The target was subunit IIB of a PTS sugar transporter from Lachnospiraceae, possibly just one domain of it: MIRLLRVDDSFLYGKKALLWINATRAKVIVLIDNGLRFDYFAQSLLTMACPPQAELVFLDVEEARAAAGQYRNSREPVLMVAGSFSQLLGLSPSLEGVVRVNVGSVRESSSDELQALKKLREQDMEFEICDLPEDVPVRLE

The starting binder was a nanobody of 115 residues: EVQLVESGGGLVQTGDSLRLSCAASGSTSSILVSAWFRQAPGKQRELVARVDREGSTNYADFAKVRFTISRDTAKQTVYLQMSSLRPEDTAVYYCAVLAGRRTYWGQGTQVTVSS

The two are predicted to dock like this:
């Protein structure tokens, strides 16, 4: 099952990942980014910082779309993190039934990202800003 | 965009210490992880050490005892302190950062350890 669906341009690693793993009991963190998927040096930097109780999986948008049903239906808890709203939008056809999106760090405010956010809201997705599990969520209206 | 400039390499003797520096400029606020890699002649580039934005560090097995990575955020500079250098540490040392969603590289600095 997908215990957290998140957009974060800093992805999820290190101390922050540990806090979310503990809060969700996740065993897998799926990082979804078309650039990161083929940047093996960046992957090594993130993997070295991953808490040992969880596995880091790197997918591009197409791979994530193809695998989303499997993660959604799995008994093992999964955290899914897309690097941008545009990449989440590309994934969204496979996210049937997932309506709540957690927003971490998003520094890009390009017109493409704003348009992607608008299209995601038109699909009845709800967004909340909550960087750490203990933070008070702020609805993104 | 981030630009990286390494310095501090050179010719040293076995057992010597050396500190490498990597100065970052440009969009440095987007840097998530800074790292040192090395590449010996005829070998693949390998990770030496990394430090993240919160100061957490990790090291390759060969570096855990003899090398220390550190960061000076005021100067936007990352250091690699190398001690007890051995001939097998001879390599070009590269600074790298993960910033935004991309990896940026310096040009490298040569470290040569003579016996």
């Amino acid at each position: 099952m997908i215990r957290l669906l998140r957009v974060d341009d800093s992805f999820l690693y290190g101390k922050k990942a540990l806090l979310w793993i503990n809060a969700t009991r996740a065993k897998v963190i799926v990082l979804i980014d078309n650039g990161l998927r083929f940047d093996y040096f960046a992957q090594s930097l993130l993997t070295m910082a991953c808490p040992p109780q969880a596995e880091l999986v790197f997918l591009d948008v197409e791979e994530a779309r193809a695998a989303a049903g499997q993660y959604r239906n799995s008994r093992e808890p999964v955290l899914m993190v897309a690097g941008s709203f545009s990449q989440l939008l590309g994934l969204s056809p496979s996210l049937e039934g997932v309506v709540r999106v957690n927003v971490g760090s998003v520094r890009e405010s390009s017109s493409d990202e704003l348009q992607a956010l608008k299209k995601l809201r038109e699909q009845d997705m709800e967004f909340e800003i909550c960087d750490l599990p203990e933070d008070v969520p702020v609805r993104l209206e | 965009e981030v630009q990286l400039v390494e310095s501090g390499g050179g010719l040293v003797q076995t057992g010597d210490s050396l500190r490498l520096s990597c100065a970052a400029s440009g969009s440095t606020s987007s840097i998530l992880v800074s790292a040192w890699f090395r590449q010996a002649p005829g070998k693949q580039r390998e990770l030496v050490a990394r430090v993240d934005r919160e100061g957490s560090t990790n090291y390759a097995d060969f570096a855990k005892v003899r090398f220390t990575i550190s960061r000076d955020t005021a100067k936007q500079t990352v250091y690699l302190q190398m001690s007890s250098l051995r001939p097998e540490d001879t390599a070009v040392y590269y600074c790298a950062v993960l910033a935004g969603r991309r990896t940026y590289w310096g040009q490298g600095t040569q470290v040569t350890v003579s016996s």

The site combined a helical stretch of the target, carrying Phe41, Leu45, Leu46, Met48 and Ala49, with loops holding Ser10, Phe11 and Tyr13. Charged target residues lay nearby, including Asp33, Asp39, Arg107 and Glu108. The nanobody met this surface with all three CDR loops and part of its framework. Residues are numbered sequentially along each chain, without an antibody numbering scheme.

All structures and effects on binding described here were computed, and none has been tested by experiment. Each mutant was built on and compared with the best design so far, called the reference, which at first was the starting nanobody.

With p.Leu98Phe introduced in CDR3, the predicted affinity of the binder for the target held steady. Leucine had rested against the target's Leu46, whereas the larger ring reached Phe11, Leu36 and Ala42 instead. One set of hydrophobic contacts seems to have been traded for another of similar worth, and the reference stayed as it was.

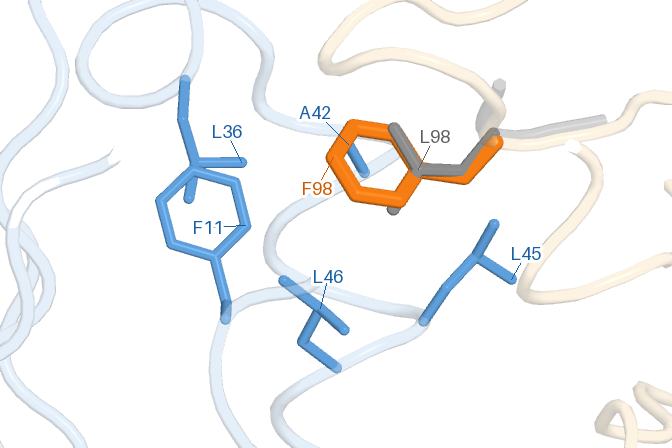
The p.Leu98Phe substitution beside target Phe11, Leu36, Ala42, Leu45 and Leu46, with the old side chain in gray, the new one in orange and target residues in blue. Throughout, dashed lines are the polar contacts of just the one model drawn; the discussion ignores those that don't recur across predictions.

If p.Leu32Thr, p.Tyr59Met and p.Thr103Ile were made together, binding would probably be compromised. In the reference, Leu32 in CDR1 lay against the target's Ser10 and Tyr13, and its backbone formed a hydrogen bond to Tyr13. Tyr59 in CDR2 grazed the target's Met48, and Thr103 in CDR3 was hydrogen bonded to its Asp39. Isoleucine has no hydroxyl to keep that last bond, but the mutant could not be placed reliably on the target and no single substitution could be blamed. It was set aside.

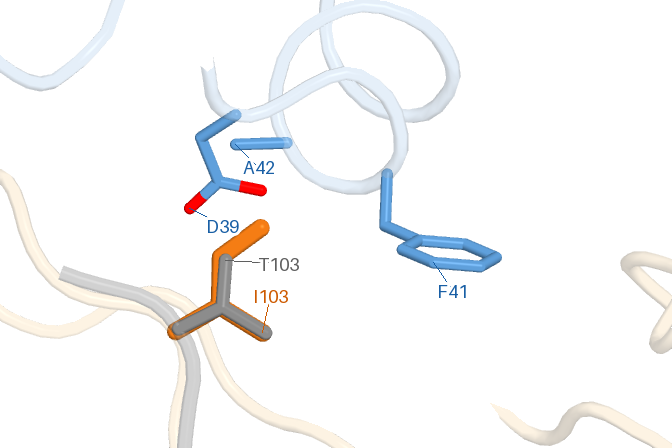
The p.Thr103Ile substitution near target Asp39, Phe41 and Ala42, with the mutant overlaid on the reference pose.

In this binder, p.Ala35Leu was predicted to reduce binding sharply. The small methyl group of Ala35, in CDR1, sat directly against the target's Leu45. With leucine there, the modeling gave no dependable complex, which suggested too little room for a longer, branched side chain. Alanine was kept.

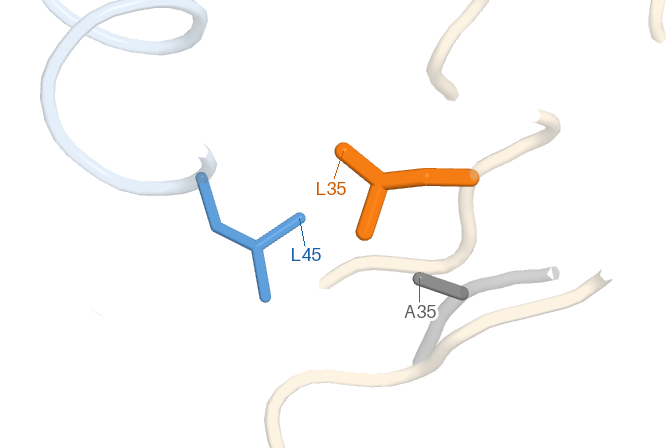
The p.Ala35Leu substitution next to target Leu45.

With p.Gly100Phe introduced in CDR3, the predicted affinity rose. Glycine had only brushed the target's Asp9, and the new ring made just a glancing contact with its Arg107. Nearby, the binder's Arg101 settled against target Asp33 while losing a salt bridge to Glu108, and binder Thr103 added a backbone hydrogen bond to Asp39. Since phenylalanine allows less backbone freedom than glycine, the gain may have come from shaping the loop as much as from the ring's own contact. This mutant became the reference.

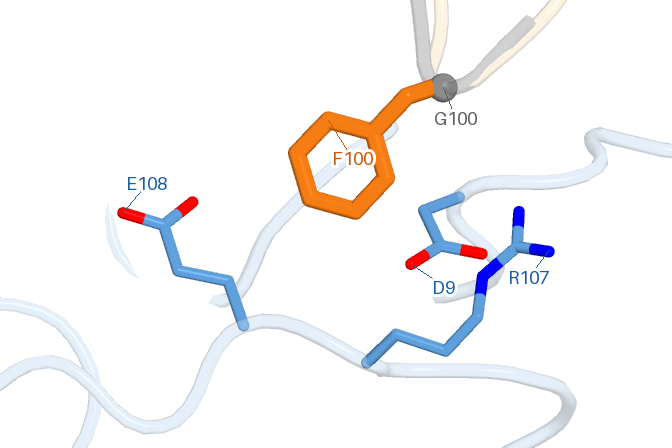
The p.Gly100Phe substitution with target Asp9, Arg107 and Glu108.

If p.Leu98Met were made, binding would probably be weakened. Methionine kept leucine's contact with the target's Leu46 and added Ala42. Elsewhere, the binder's Arg50 gained a contact with target Ala49, while its Arg101 no longer nestled against Asp33. These changes did not readily explain the decline, though a flexible methionine may cost more to hold in place. The substitution was dropped.

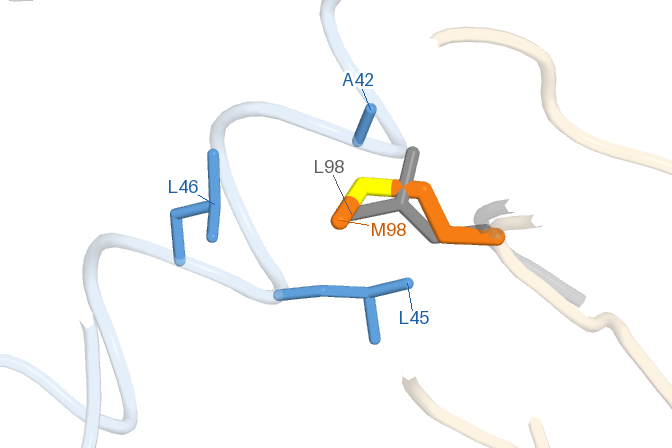
The p.Leu98Met substitution with target Ala42, Leu45 and Leu46.

Tried again with Phe100 now present, p.Leu98Phe was not predicted to alter binding appreciably. The ring once more gave up the target's Leu46, this time for Phe11 and Ala42, and the binder's Arg101 lost its close fit against Asp33. The exchange again looked even, so the reference kept leucine.

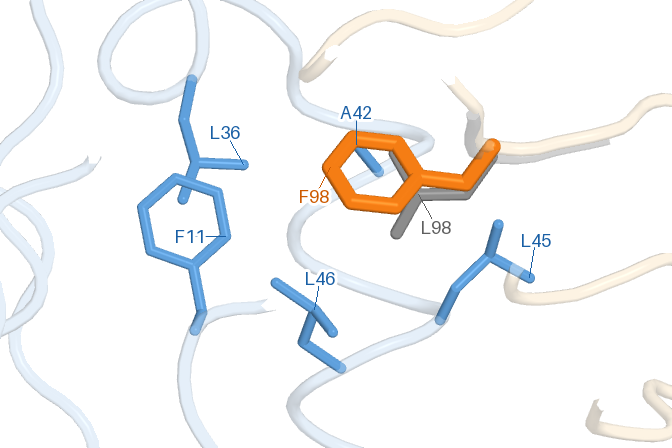
The p.Leu98Phe substitution among target Phe11, Leu36, Ala42, Leu45 and Leu46.

With p.Arg53Ile, p.Phe100His and p.Thr103His introduced together, the predicted affinity fell steeply. Arg53 in CDR2 had been close to the target's Arg107, a pairing of like charges that isoleucine would remove. However, the mutant also replaced the phenylalanine beside Arg107 and the threonine bonded to Asp39. No trustworthy binding mode emerged, leaving the separate effects unknown, and none of the substitutions was retained.

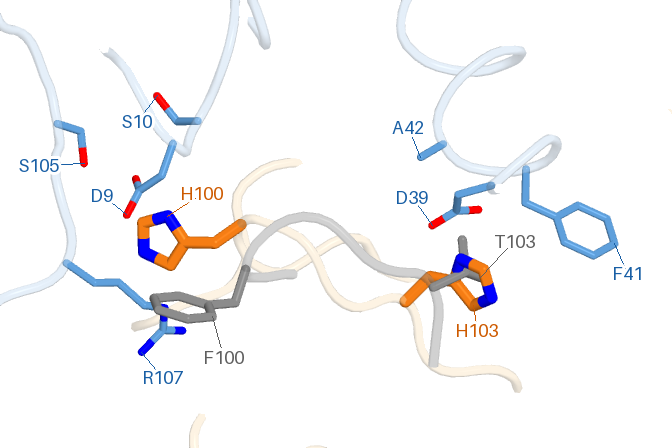
The p.Thr103His and p.Phe100His substitutions, with target residues including Asp9, Asp39, Phe41, Ala42 and Arg107.

If p.Val33Leu, p.Leu98Phe and p.Thr103Leu were made together, binding would probably be greatly improved. In CDR1, Val33 had been touching the target's Leu45, and the longer leucine extended to Tyr13 and Ala49 as well. Phe98 now reached the target's Phe11 and Ala42 without letting go of Leu46. Leu103 gave up threonine's hydrogen bonds to target Asp39 and lay against Phe41 and Ala42.

The rest of the interface adjusted too. The binder's Arg50 gained a contact with target Ala49 and its Arg101 regained the salt bridge to Glu108, while its Leu32 drew away from Tyr13 and its Phe37 from Leu45. Fuller hydrophobic coverage of the helix was a plausible reason for the gain. Because Phe98 alone had been neutral, the benefit presumably required one or both leucines, but their shares could not be separated. All three substitutions entered the new reference.

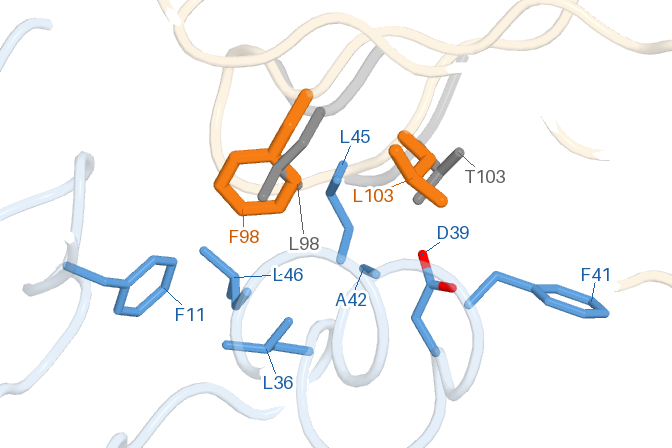
The p.Leu98Phe and p.Thr103Leu substitutions with target Phe11, Leu36, Asp39, Phe41, Ala42, Leu45 and Leu46.

In this binder, p.Leu103Tyr was predicted to reduce binding severely. Leucine had fitted against the target's Phe41 and Ala42, and the tyrosine mutant found no convincing position on the target. A long, rigid ring with a polar tip may have been too much for that space. Leucine stayed.

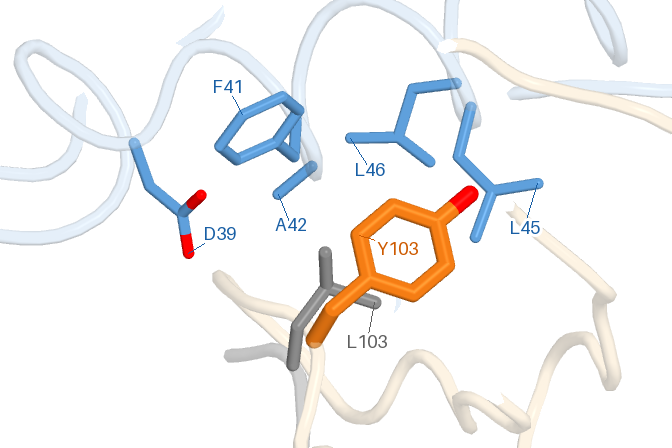
The p.Leu103Tyr substitution near target Asp39, Phe41, Ala42, Leu45 and Leu46, with the mutant overlaid on the reference pose.

With p.Leu103Pro introduced, the predicted affinity dropped a long way, and the arrangement of the complex was again uncertain. Proline is nonpolar, but it lacks leucine's reach toward the target's Phe41 and Ala42. It also removes a backbone NH and restricts the chain, which could have distorted the end of CDR3. The reference was unchanged.

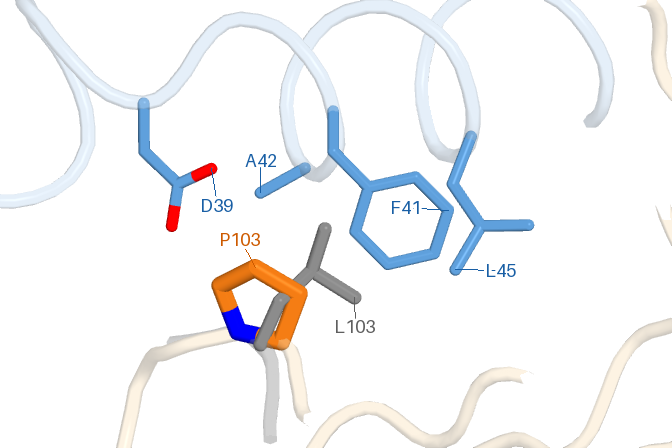
The p.Leu103Pro substitution with target Asp39, Phe41, Ala42 and Leu45.

If p.Leu32Ser, p.Ser34Ala and p.Glu54Asp were made together, binding would probably be badly compromised. The modeled nanobody took up a different pose. Where Leu32 had leaned on the target's Ser10, the serine formed a hydrogen bond to Gln70, outside the original site. Binder positions 34 in CDR1 and 54 in CDR2 had no lasting target contact before or after. Losing leucine's bulk might have unsettled CDR1, but that substitution was not tested alone. The mutant was discarded.

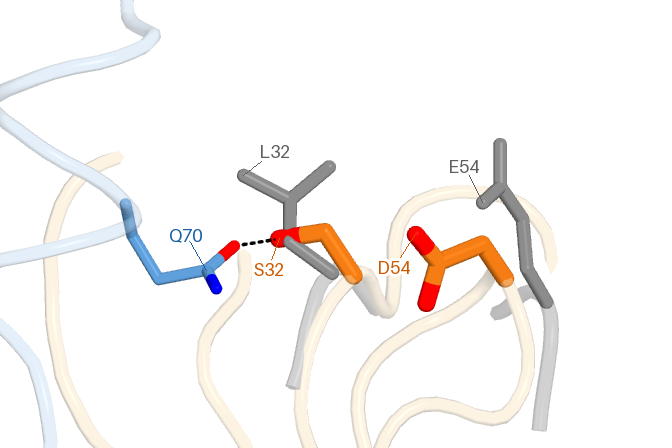
The p.Leu32Ser and p.Glu54Asp substitutions and target Gln70, with the reference binder overlaid on the mutant's pose.

In this binder, the combination of p.Thr28Ile, p.Glu54Asp and p.Ser56Asp was predicted to boost binding. None of the original residues had a persistent contact with the target, and afterward only Asp54 came lightly up to its Lys15. Extra negative charge in CDR2 may have suited this basic edge of the site.

Other changes were indirect. The binder's Phe100 came to rest against target Arg107, its Arg101 formed a hydrogen bond between its own backbone and that of Asp9, and its Arg53 was no longer close to Arg107. Binder Leu32 also lost its contact with Ser10. No one substitution could be credited, especially as Asp54 had also been in the preceding mutant. All three were carried into the new reference.

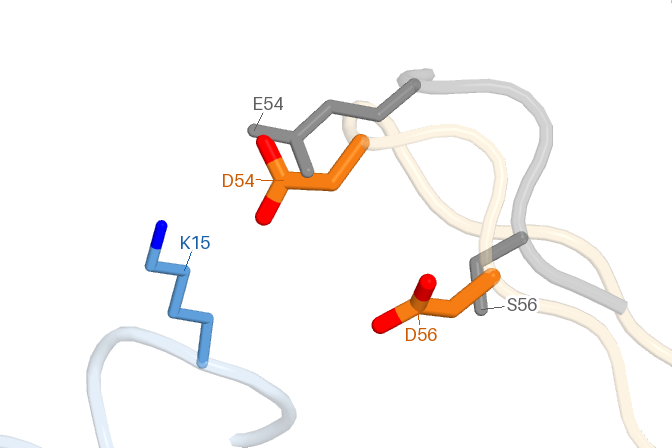
The p.Glu54Asp and p.Ser56Asp substitutions with target Lys15.

With p.Phe98Arg introduced, the predicted affinity fell drastically. In the reference, the ring was surrounded by the target's Phe11, Leu36, Ala42 and Leu46. Arginine would bring a charge into this greasy pocket, a likely reason why no credible complex was obtained. Phenylalanine was retained.

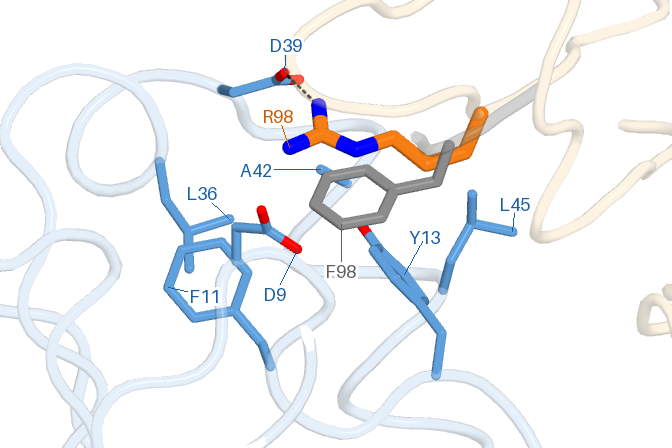
The p.Phe98Arg substitution with target residues including Phe11, Leu36, Ala42 and Leu45.

If p.Asp52Tyr were made in CDR2, binding would probably be much impaired. Aspartate had only skimmed the target's Tyr13 and Gly14, and the mutant could not be positioned with any certainty. Such light contacts did not explain so large an effect, though tyrosine may have crowded the target loop or removed a charge that helped organize CDR2. Aspartate stayed.

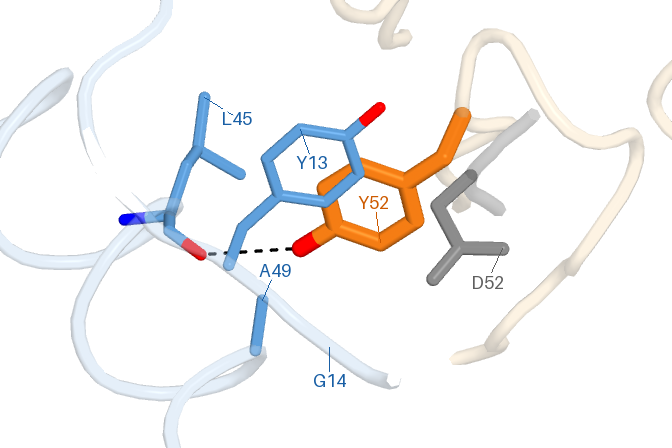
The p.Asp52Tyr substitution with target Tyr13, Gly14, Leu45 and Ala49.

In this binder, p.Asp54Glu, p.Phe100Gly and p.Leu103Thr, each restoring a starting residue, were together predicted to reduce binding greatly. Glu54 grazed the target's Lys15 much as aspartate had. Gly100 lost the contact with target Arg107, and Thr103 exchanged Phe41 and Ala42 for a hydrogen bond to Asp39. The binder's Leu32 and Phe37 recovered contacts with Ser10 and Leu45, respectively, while its Arg50 slipped off Leu45. The result was consistent with a preference for the larger, nonpolar residues in CDR3, without isolating either. The reference stood.

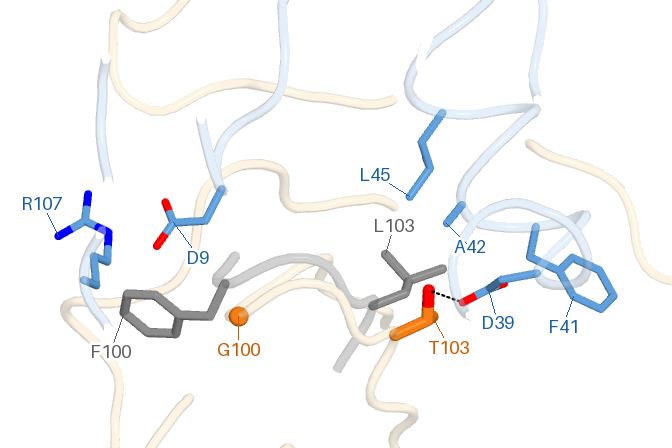
The p.Leu103Thr and p.Phe100Gly substitutions with target Asp9, Asp39, Phe41, Ala42, Leu45 and Arg107.

The best design overall therefore carried p.Thr28Ile, p.Val33Leu, p.Glu54Asp, p.Ser56Asp, p.Leu98Phe, p.Gly100Phe and p.Thr103Leu. It was predicted to bind far better than the starting nanobody, with a confidently modeled interface.

Its sequence was: EVQLVESGGGLVQTGDSLRLSCAASGSISSILLSAWFRQAPGKQRELVARVDRDGDTNYADFAKVRFTISRDTAKQTVYLQMSSLRPEDTAVYYCAVFAFRRLYWGQGTQVTVSS

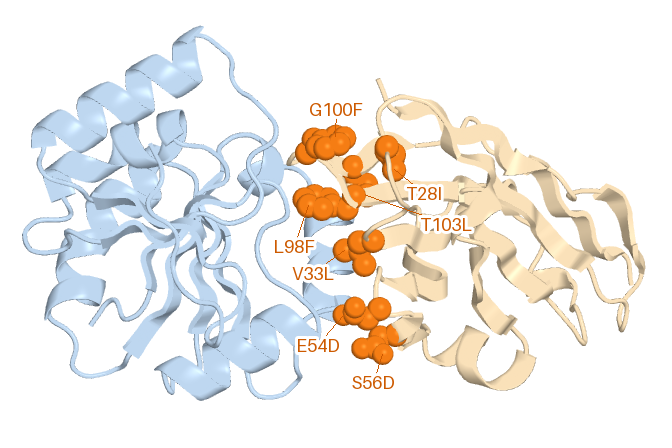
The whole final complex, with the target in pale blue, the binder in pale orange and side chains that differ from the start as orange spheres.

For this target, the predictions favored a closely fitted, largely hydrophobic cover over the helix from Phe41 to Ala49. The binder's framework residues Phe37, Arg45 and Trp105 gathered around target Phe41, while its Leu47, Arg50 and Asn58 covered Met48. Around target Leu45, the favored design had a small alanine at binder position 35 and a leucine at 33 that also reached Tyr13 and Ala49. Position 98 called for a hydrophobic residue, with phenylalanine matching leucine alone and filling the pocket in the best combination. Position 103 did best with leucine against Phe41 and Ala42, in company with Leu33 and Phe98.

At the polar edge, the predictions favored Phe100 beside target Arg107, and the best design kept Arg101, which formed a salt bridge to Asp33 and a backbone hydrogen bond to Asp9. The aspartates at binder positions 54 and 56 and the isoleucine at 28 were supported only as a group. The models argued against added bulk at 35, tyrosine at 52, arginine or methionine at 98, and tyrosine or proline at 103. Small polar replacements for Leu32 also merited caution, although they were only tried alongside other substitutions.